The binder covered a surface of the bacterial small ribosomal subunit protein uS17 made of β-strands and an adjoining loop, where arginine and lysine side chains lay among exposed valines and leucines. The starting design was a helical minibinder of 72 residues that met this surface mainly through its second and third helices.

Target sequence: MTESAVTSGANRAPRGSAKERIGRVVSNKMSKTVTVAVDRVVQHRLYKKYVRLTKKLYAHDEEGRCGIGDTVRVVETRPLSKLKRWRVAEVLRKAE

Starting binder sequence: DILMAYRELLREMEEYLRRMRGEDEYESVFKLYRMLLDSYEAAKRGKISEKEAREIFYEYMGIFYDIYLGID

Predicted structure:
């Protein structure tokens, strides 16, 4: 028998859980800091056109492995500076 | 009252936009703000039903809070 947790509307974890985002590295000019763009495509419900919304995050890349164009998973962390509240957890896909 | 909820969220987004000057993110947040404003105007004029206005409101509010404020 399998446990069926997949359909539960499980919701927000306790407040101690770190938030995660998936995005694309758009800049790595700063020392051990990458800028990650998180995009979301939404539809304008009245005009039926699609709009791309982008949020830039600043993430610590301790190992320096991120290149521009890479798809990465970042997790929220304690602030490392005023702007840097994220760290690179995993490189999901390298740019070709 | 759904129209009051729209007005309050629009005001909150306007305040956020004032803090976000000069970055690429400003354009994206402004796009979402315009989308919500368009829906508000349509609802005021009766061009969409109250149920549809409410569905749009919660969709856009969820996007704003999830992406731009980081609130769960």
């Amino acid at each position: 028998m399998t446990e069926s947790a997949v359909t539960s509307g499980a919701n927000r974890a306790p407040r101690g859980s770190a938030k995660e985002r998936i995005g694309r590295v758009v800049s790595n000019k700063m020392s051990k800091t990458v800028t990650v763009a998180v995009d979301r495509v939404v539809q304008h419900r009245l005009y039926k056109k699609y709009v791309r919304l982008t949020k830039k995050l600043y993430a610590h890349d301790e190992e320096g492995r991120c290149g521009i164009g890479d798809t990465v998973r970042v997790v929220e962390t304690r602030p490392l500076s005023k702007l840097k509240r994220w760290r690179v957890a995993e490189v999901l896909r390298k740019a070709e | 009252d759904i129209l009051m909820a729209y007005r309050e969220l629009l005001r909150e987004m306007e305040e956020y936009l004032r803090r976000m000057r000069g970055e690429d993110e400003y354009e994206s947040v402004f796009k979402l703000y315009r989308m919500l404003l368009d829906s508000y105007e349509a609802a005021k004029r009766g061009k969409i039903s109250e149920k549809e206005a409410r569905e749009i409101f919660y969709e856009y509010m969820g996007i704003f809070y999830d992406i731009y404020l980081g609130i769960d």

All structures and outcomes were computed rather than measured, with each effect judged by comparing modelled interfaces. Every candidate was made from, and compared with, the best binder up to that point, called the parent.

The first candidate, Ile48Trp, altered a binder loop residue that only grazed target Leu46. Predicted binding was unchanged, and the parent was kept. The tryptophan rested against Leu46, while binder Asp72 lost its salt bridge to target Lys19. Extra nonpolar contact at this spot apparently added little.

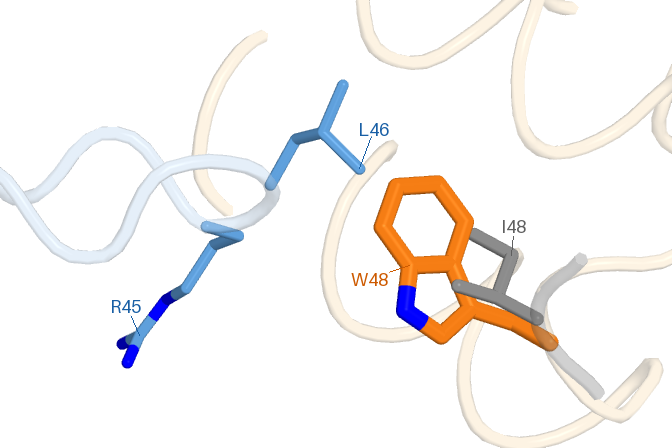
Ile48Trp near target Arg45 and Leu46, with the old side chain in gray, the new one in orange and target residues in blue. Throughout, dashed lines are the polar contacts of just the one model drawn; a bond that most other predictions lack is treated as absent in the text.

Asp38Trp replaced a second-helix aspartate that lay against target His44 and hydrogen-bonded to it. The result was a large predicted loss. The binder could no longer be placed with confidence, possibly because the bulky ring neither fitted beside the histidine nor reproduced the hydrogen bond.

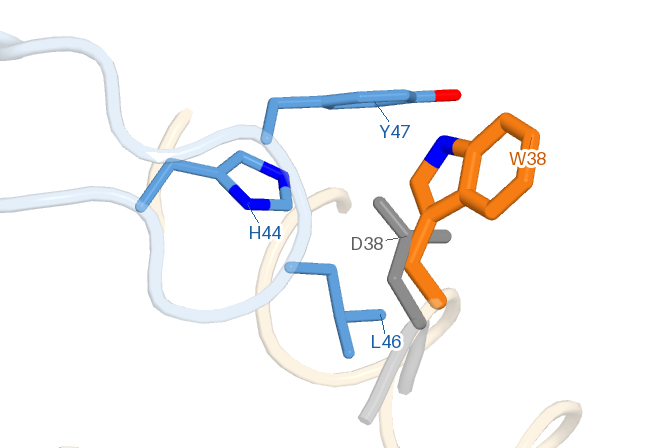
Asp38Trp with target His44, Leu46 and Tyr47.

In the third helix, Ile56Asp changed a residue that packed against target Arg45. Predicted binding was reduced. Both Asp56 and binder Glu52 formed salt bridges with Arg45, but binder Glu59 lost its own, and binder Tyr60 lost its hydrogen bonds to the target backbone. The new charge seemed to displace a better arrangement.

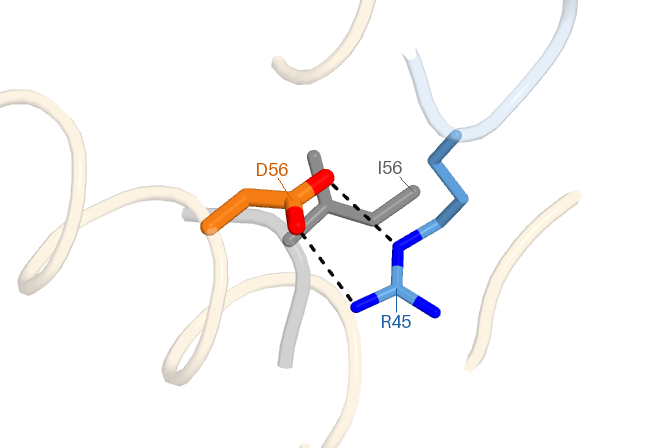
Ile56Asp beside target Arg45.

Asp1Ser + Gly70Asp altered both ends of the binder. Asp1 had no stable target contact, and the Gly70 backbone hydrogen-bonded to target Lys19. The pair gave a predicted gain and became the parent. Ser1 stayed free of the target, whereas Asp70 traded the Lys19 bond for a salt bridge with target Arg85, despite the like charge of target Glu76 nearby. Binder Tyr68 also gained a hydrogen bond to the backbone of target Thr54. Both contacts may have helped, but neither mutation was tested alone.

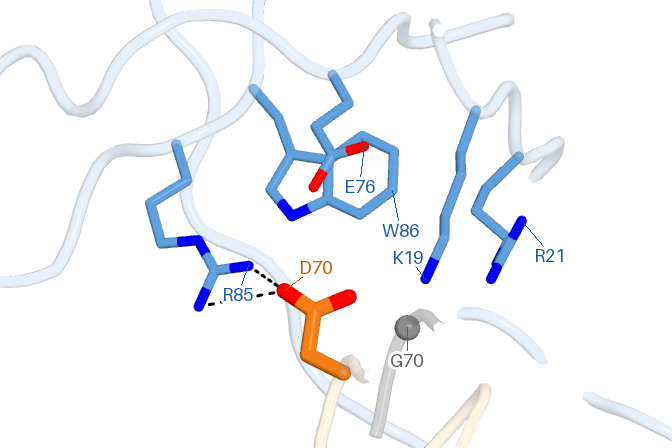
Gly70Asp among target Lys19, Arg21, Glu76, Arg85 and Trp86.

Asp38Leu exchanged the hydrogen-bonding partner of target His44 for a nonpolar residue of similar size. By the model, this candidate was less likely to bind. Leu38 touched target Tyr47 instead of His44, and binder Met35 lost contact with target Val42. Together with the tryptophan result, this suggested that the polar bond to His44 mattered.

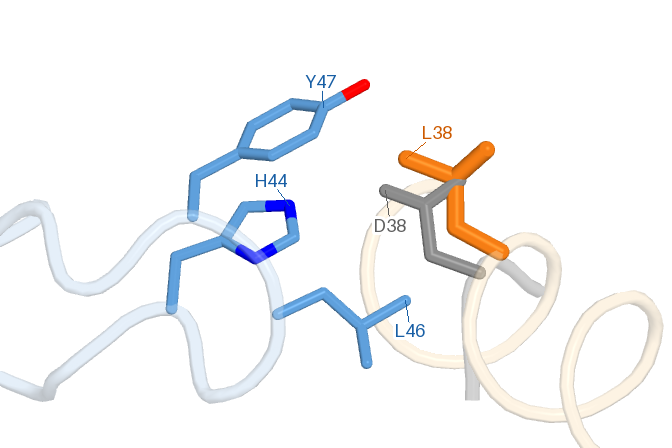
Asp38Leu near target His44, Leu46 and Tyr47.

Lys51Glu reversed the charge of a third-helix residue with no lasting target contact. It was predicted to be tolerated but was not carried forward. Glu51 also stayed off the interface, which probably explained the indifference. Elsewhere, binder Asp66 gained a salt bridge to target Arg12 and lost its backbone hydrogen bond to target Arg21.

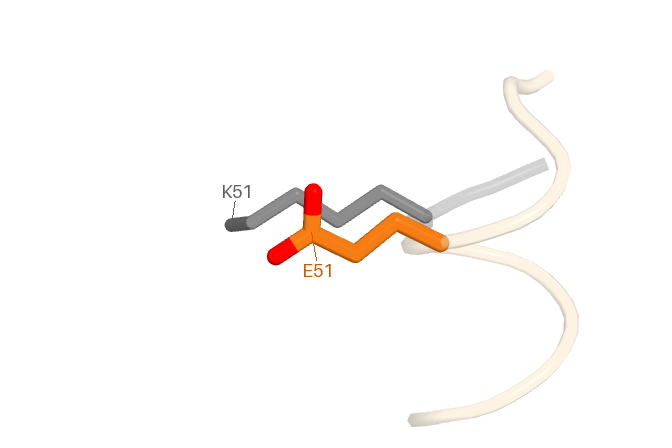
Lys51Glu, with no target residue close enough to be drawn.

Tyr60Phe removed the hydroxyl from a tyrosine that leaned on target Arg45 and hydrogen-bonded to the backbone of Gln43 and Arg45. Predicted binding was sharply reduced. The model found no reliable binding arrangement, and since the ring remained, the hydroxyl's bonds were the likely missing anchor.

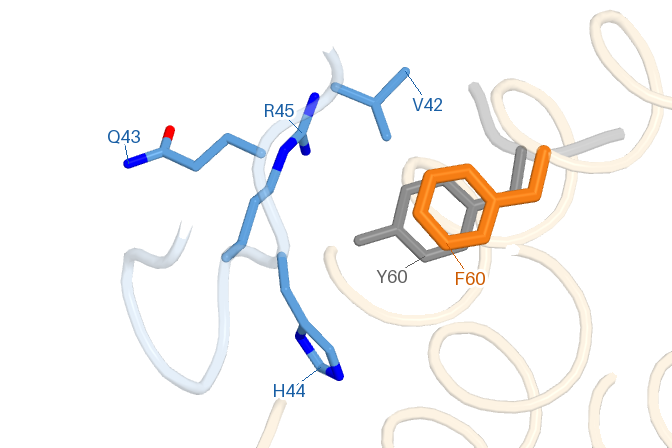
Tyr60Phe beside target Val42, Gln43, His44 and Arg45.

Tyr60Leu + Gly62Ser replaced the same tyrosine along with a glycine that had no steady partner on the target. The combination was predicted to be damaging. Neither new residue engaged the target, again pointing to the lost tyrosine interactions, although a role for Ser62 could not be excluded. The contacts did not explain why the loss was milder than with phenylalanine.

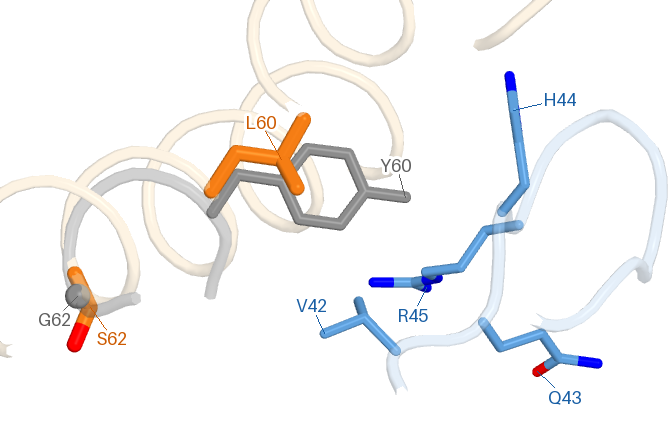
Tyr60Leu + Gly62Ser with target residues Val42 to Arg45.

Asp24Asn neutralized a binder loop residue that touched target Lys56 and formed a salt bridge with it. The model indicated neither gain nor loss, so the parent stood. Asn24 kept the packing without the salt bridge, suggesting that this charge pair was dispensable.

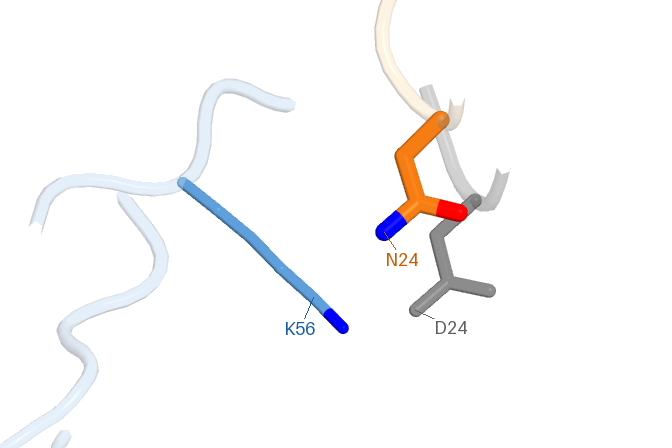
Asp24Asn next to target Lys56.

Near the binder's C-terminus, Ile71Ala shortened a residue whose backbone hydrogen-bonded to target Lys19. Predicted binding stayed about the same, and isoleucine was retained. Ala71 made no persistent contact, and binder Asp66 lost a salt bridge to Lys19, so these links to the lysine probably contributed little.

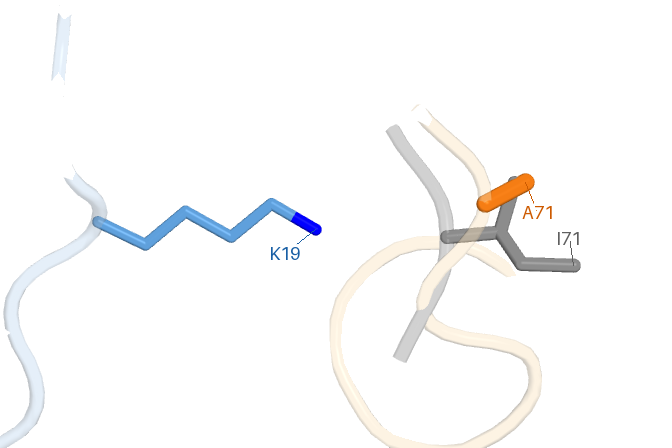
Ile71Ala near target Lys19.

Arg19Glu + Tyr60Leu combined a charge reversal in the first helix, at a site without steady target contact, with replacement of the tyrosine that bonded to target Gln43 and Arg45. A predicted loss followed. Neither new residue held a target contact, and binder Leu32 left target Leu53, while binder Asp38 gained contact with target Tyr47. Both Leu60 candidates had lost ground, making their shared mutation the likelier cause.

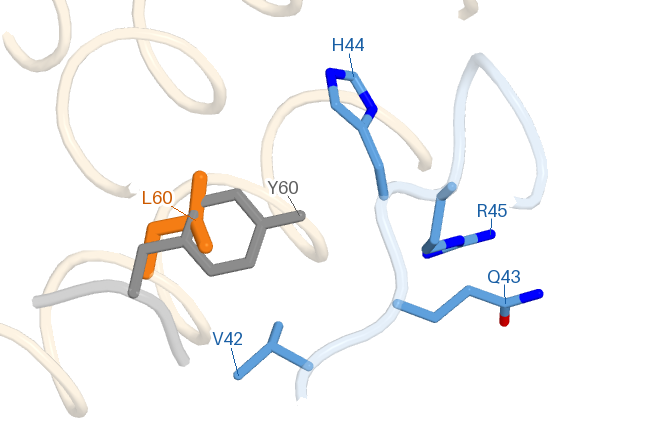
Tyr60Leu alongside target Val42, Gln43, His44 and Arg45.

Ile67Met put an unbranched side chain at a third-helix position that had rested on target Lys55. Predicted binding improved, and this candidate became the parent. Met67 packed against target Arg40, Leu53 and Thr54, and the backbone of binder Asp70 gained a hydrogen bond to target Lys19, although binder Ser28 lost contact with Leu53. The flexible methionine probably reached across the strands better than isoleucine could.

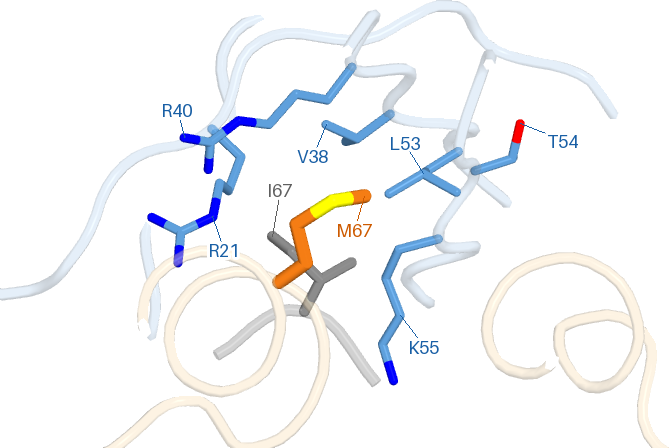
Ile67Met amid target Arg40, Leu53, Thr54, Lys55 and their neighbors.

Glu59Tyr + Ile63Asp changed a glutamate salt-bridged to target Arg45 and an isoleucine that covered target Val42. This candidate was much less likely to bind, by the model. Tyr59 packed against Val42 and Arg45 and hydrogen-bonded to the backbone of target Gln43, while Asp63 paired with target Arg40. Losing the Arg45 bridge or placing a charge beside the nonpolar valine may have outweighed these contacts, but the effects could not be separated.

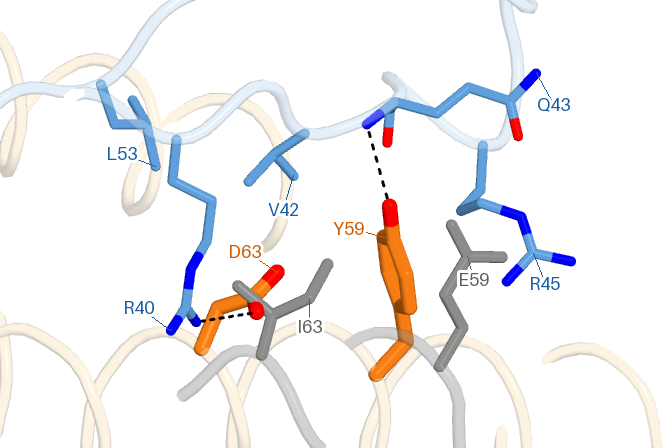
Glu59Tyr + Ile63Asp with target Arg40, Val42, Gln43, Arg45 and Leu53.

Tyr60Val + Met67Trp replaced both the tyrosine bonded to the target backbone and the methionine lying on target Arg40, Leu53 and Thr54. The predicted loss was large. Val60 had no stable contact, whereas Trp67 spread over target Arg21, Val38, Asp39, Arg40 and Lys55. The binder's second helix lost packing at Leu32 and Met35, as well as the hydrogen bond from Asp38 to target His44. The missing tyrosine, the bulky tryptophan or both may have shifted the binder.

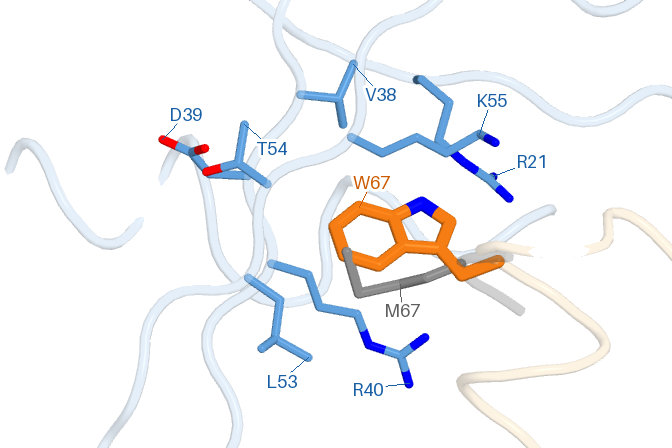
Met67Trp among target residues including Arg21, Val38, Asp39, Arg40 and Lys55.

Asp66Tyr substituted a third-helix aspartate that formed salt bridges with target Arg21 and Arg40 and hydrogen-bonded to Arg21 through its backbone. The mutation was predicted to be advantageous and was adopted into the parent. Tyr66 kept the backbone bond and lay against Arg21, while binder Asp72 gained a salt bridge to that arginine and packed against target Lys19. Aromatic rings pack well on arginine, and this contact, with Asp72 supplying the charge, plausibly outweighed the lost bridges.

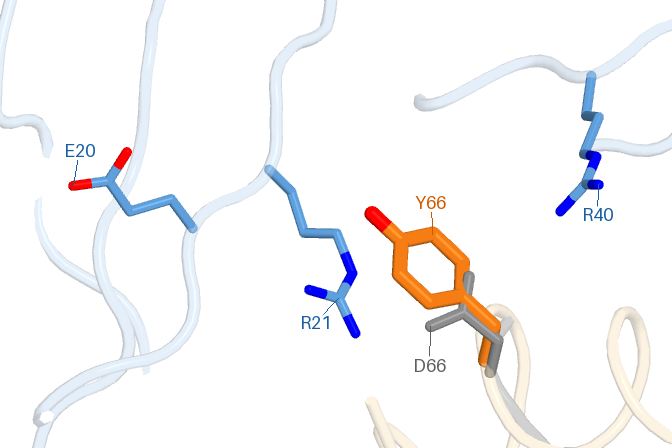
Asp66Tyr beside target Glu20, Arg21 and Arg40.

Met67Tyr introduced a ring where methionine had touched target Arg40, Leu53 and Thr54. Predicted binding was greatly reduced. Tyr67 contacted target Val38 and Arg40 and made a backbone hydrogen bond to Lys55, but left Leu53 and Thr54, and binder Asp72 lost its new contacts. Tryptophan had also missed Leu53 and Thr54, suggesting that rigid rings could not follow the methionine's path.

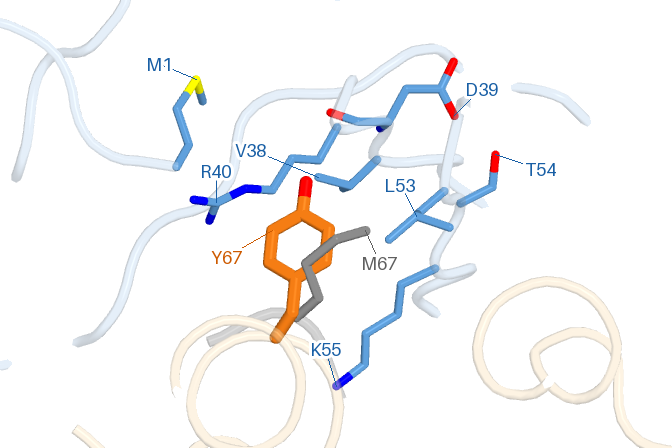
Met67Tyr near target residues including Val38, Arg40, Leu53, Thr54 and Lys55.

Asp24Asn was then made in the current parent, where the aspartate still formed a salt bridge with target Lys56. It was again predicted to be tolerated and was not adopted. Asn24 stayed against Lys56 and hydrogen-bonded to its backbone, while binder Glu25 lost its own bond to that backbone, an apparently even exchange.

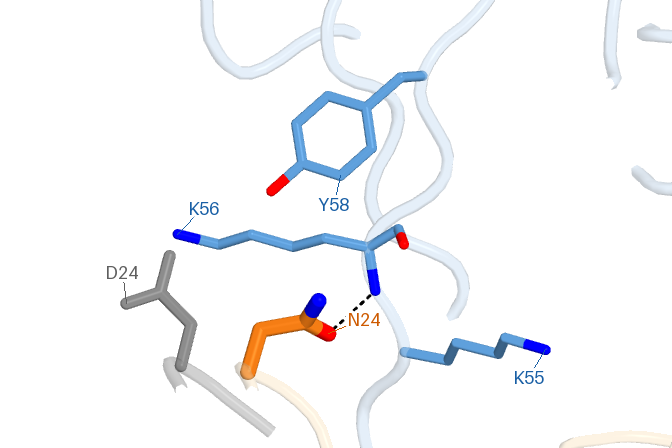
Asp24Asn with target Lys55, Lys56 and Tyr58.

Ser28Arg lengthened a second-helix residue that hydrogen-bonded to the backbone of target Thr54. It was predicted to be severely damaging. No dependable placement of the binder emerged. Arginine was probably too large for this close approach, and target lysines and arginines nearby may have repelled it.

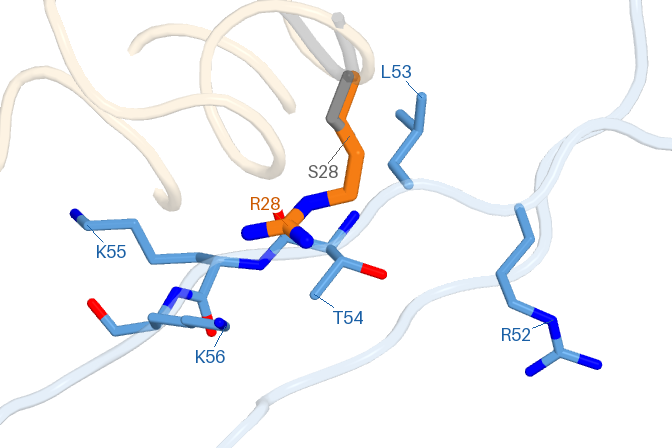
Ser28Arg laid onto the parent's pose, with target residues Arg52 to Lys56.

The best design overall was the candidate that introduced Asp66Tyr. It carried Asp1Ser + Asp66Tyr + Ile67Met + Gly70Asp, had a confidently modelled interface and showed a large predicted gain over the starting binder.

Final binder sequence: SILMAYRELLREMEEYLRRMRGEDEYESVFKLYRMLLDSYEAAKRGKISEKEAREIFYEYMGIFYYMYLDID

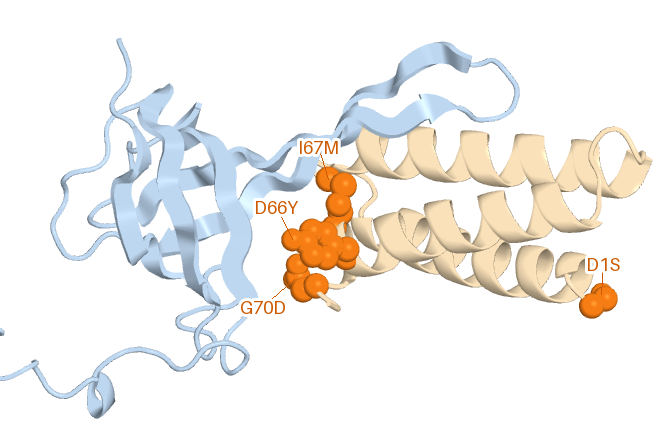
The final complex, with the target in pale blue, the binder in pale orange and side chains that differ from the start as orange spheres.

Taken together, the predictions favored a binder with well-placed polar anchors: Tyr60 with its hydroxyl for the backbone of target Gln43 and Arg45, Asp38 for target His44, and a small Ser28 for the backbone of target Thr54. They also favored flexible, nonpolar Met67 across target Arg40, Leu53 and Thr54, and aromatic Tyr66 against target Arg21. In the final model, binder Leu32, Met35 and Ile63 covered the target's nonpolar patch of Val42, Val51 and Leu53, though none was mutated alone. An acidic tail appeared to suit this basic surface, but Asp70 was never isolated, and its salt bridge to target Arg85 did not persist in the final complex. Binder positions 24, 48, 51 and 71 tolerated the substitutions tried.

The predictions argued against removing the Tyr60 hydroxyl, making position 38 nonpolar, placing arginine at 28 or putting an aromatic ring at 67. They also discouraged trading packed isoleucines for aspartates merely to match the target's positive charge, since new salt bridges at position 56 and, within a double mutation, at 63 both accompanied predicted losses.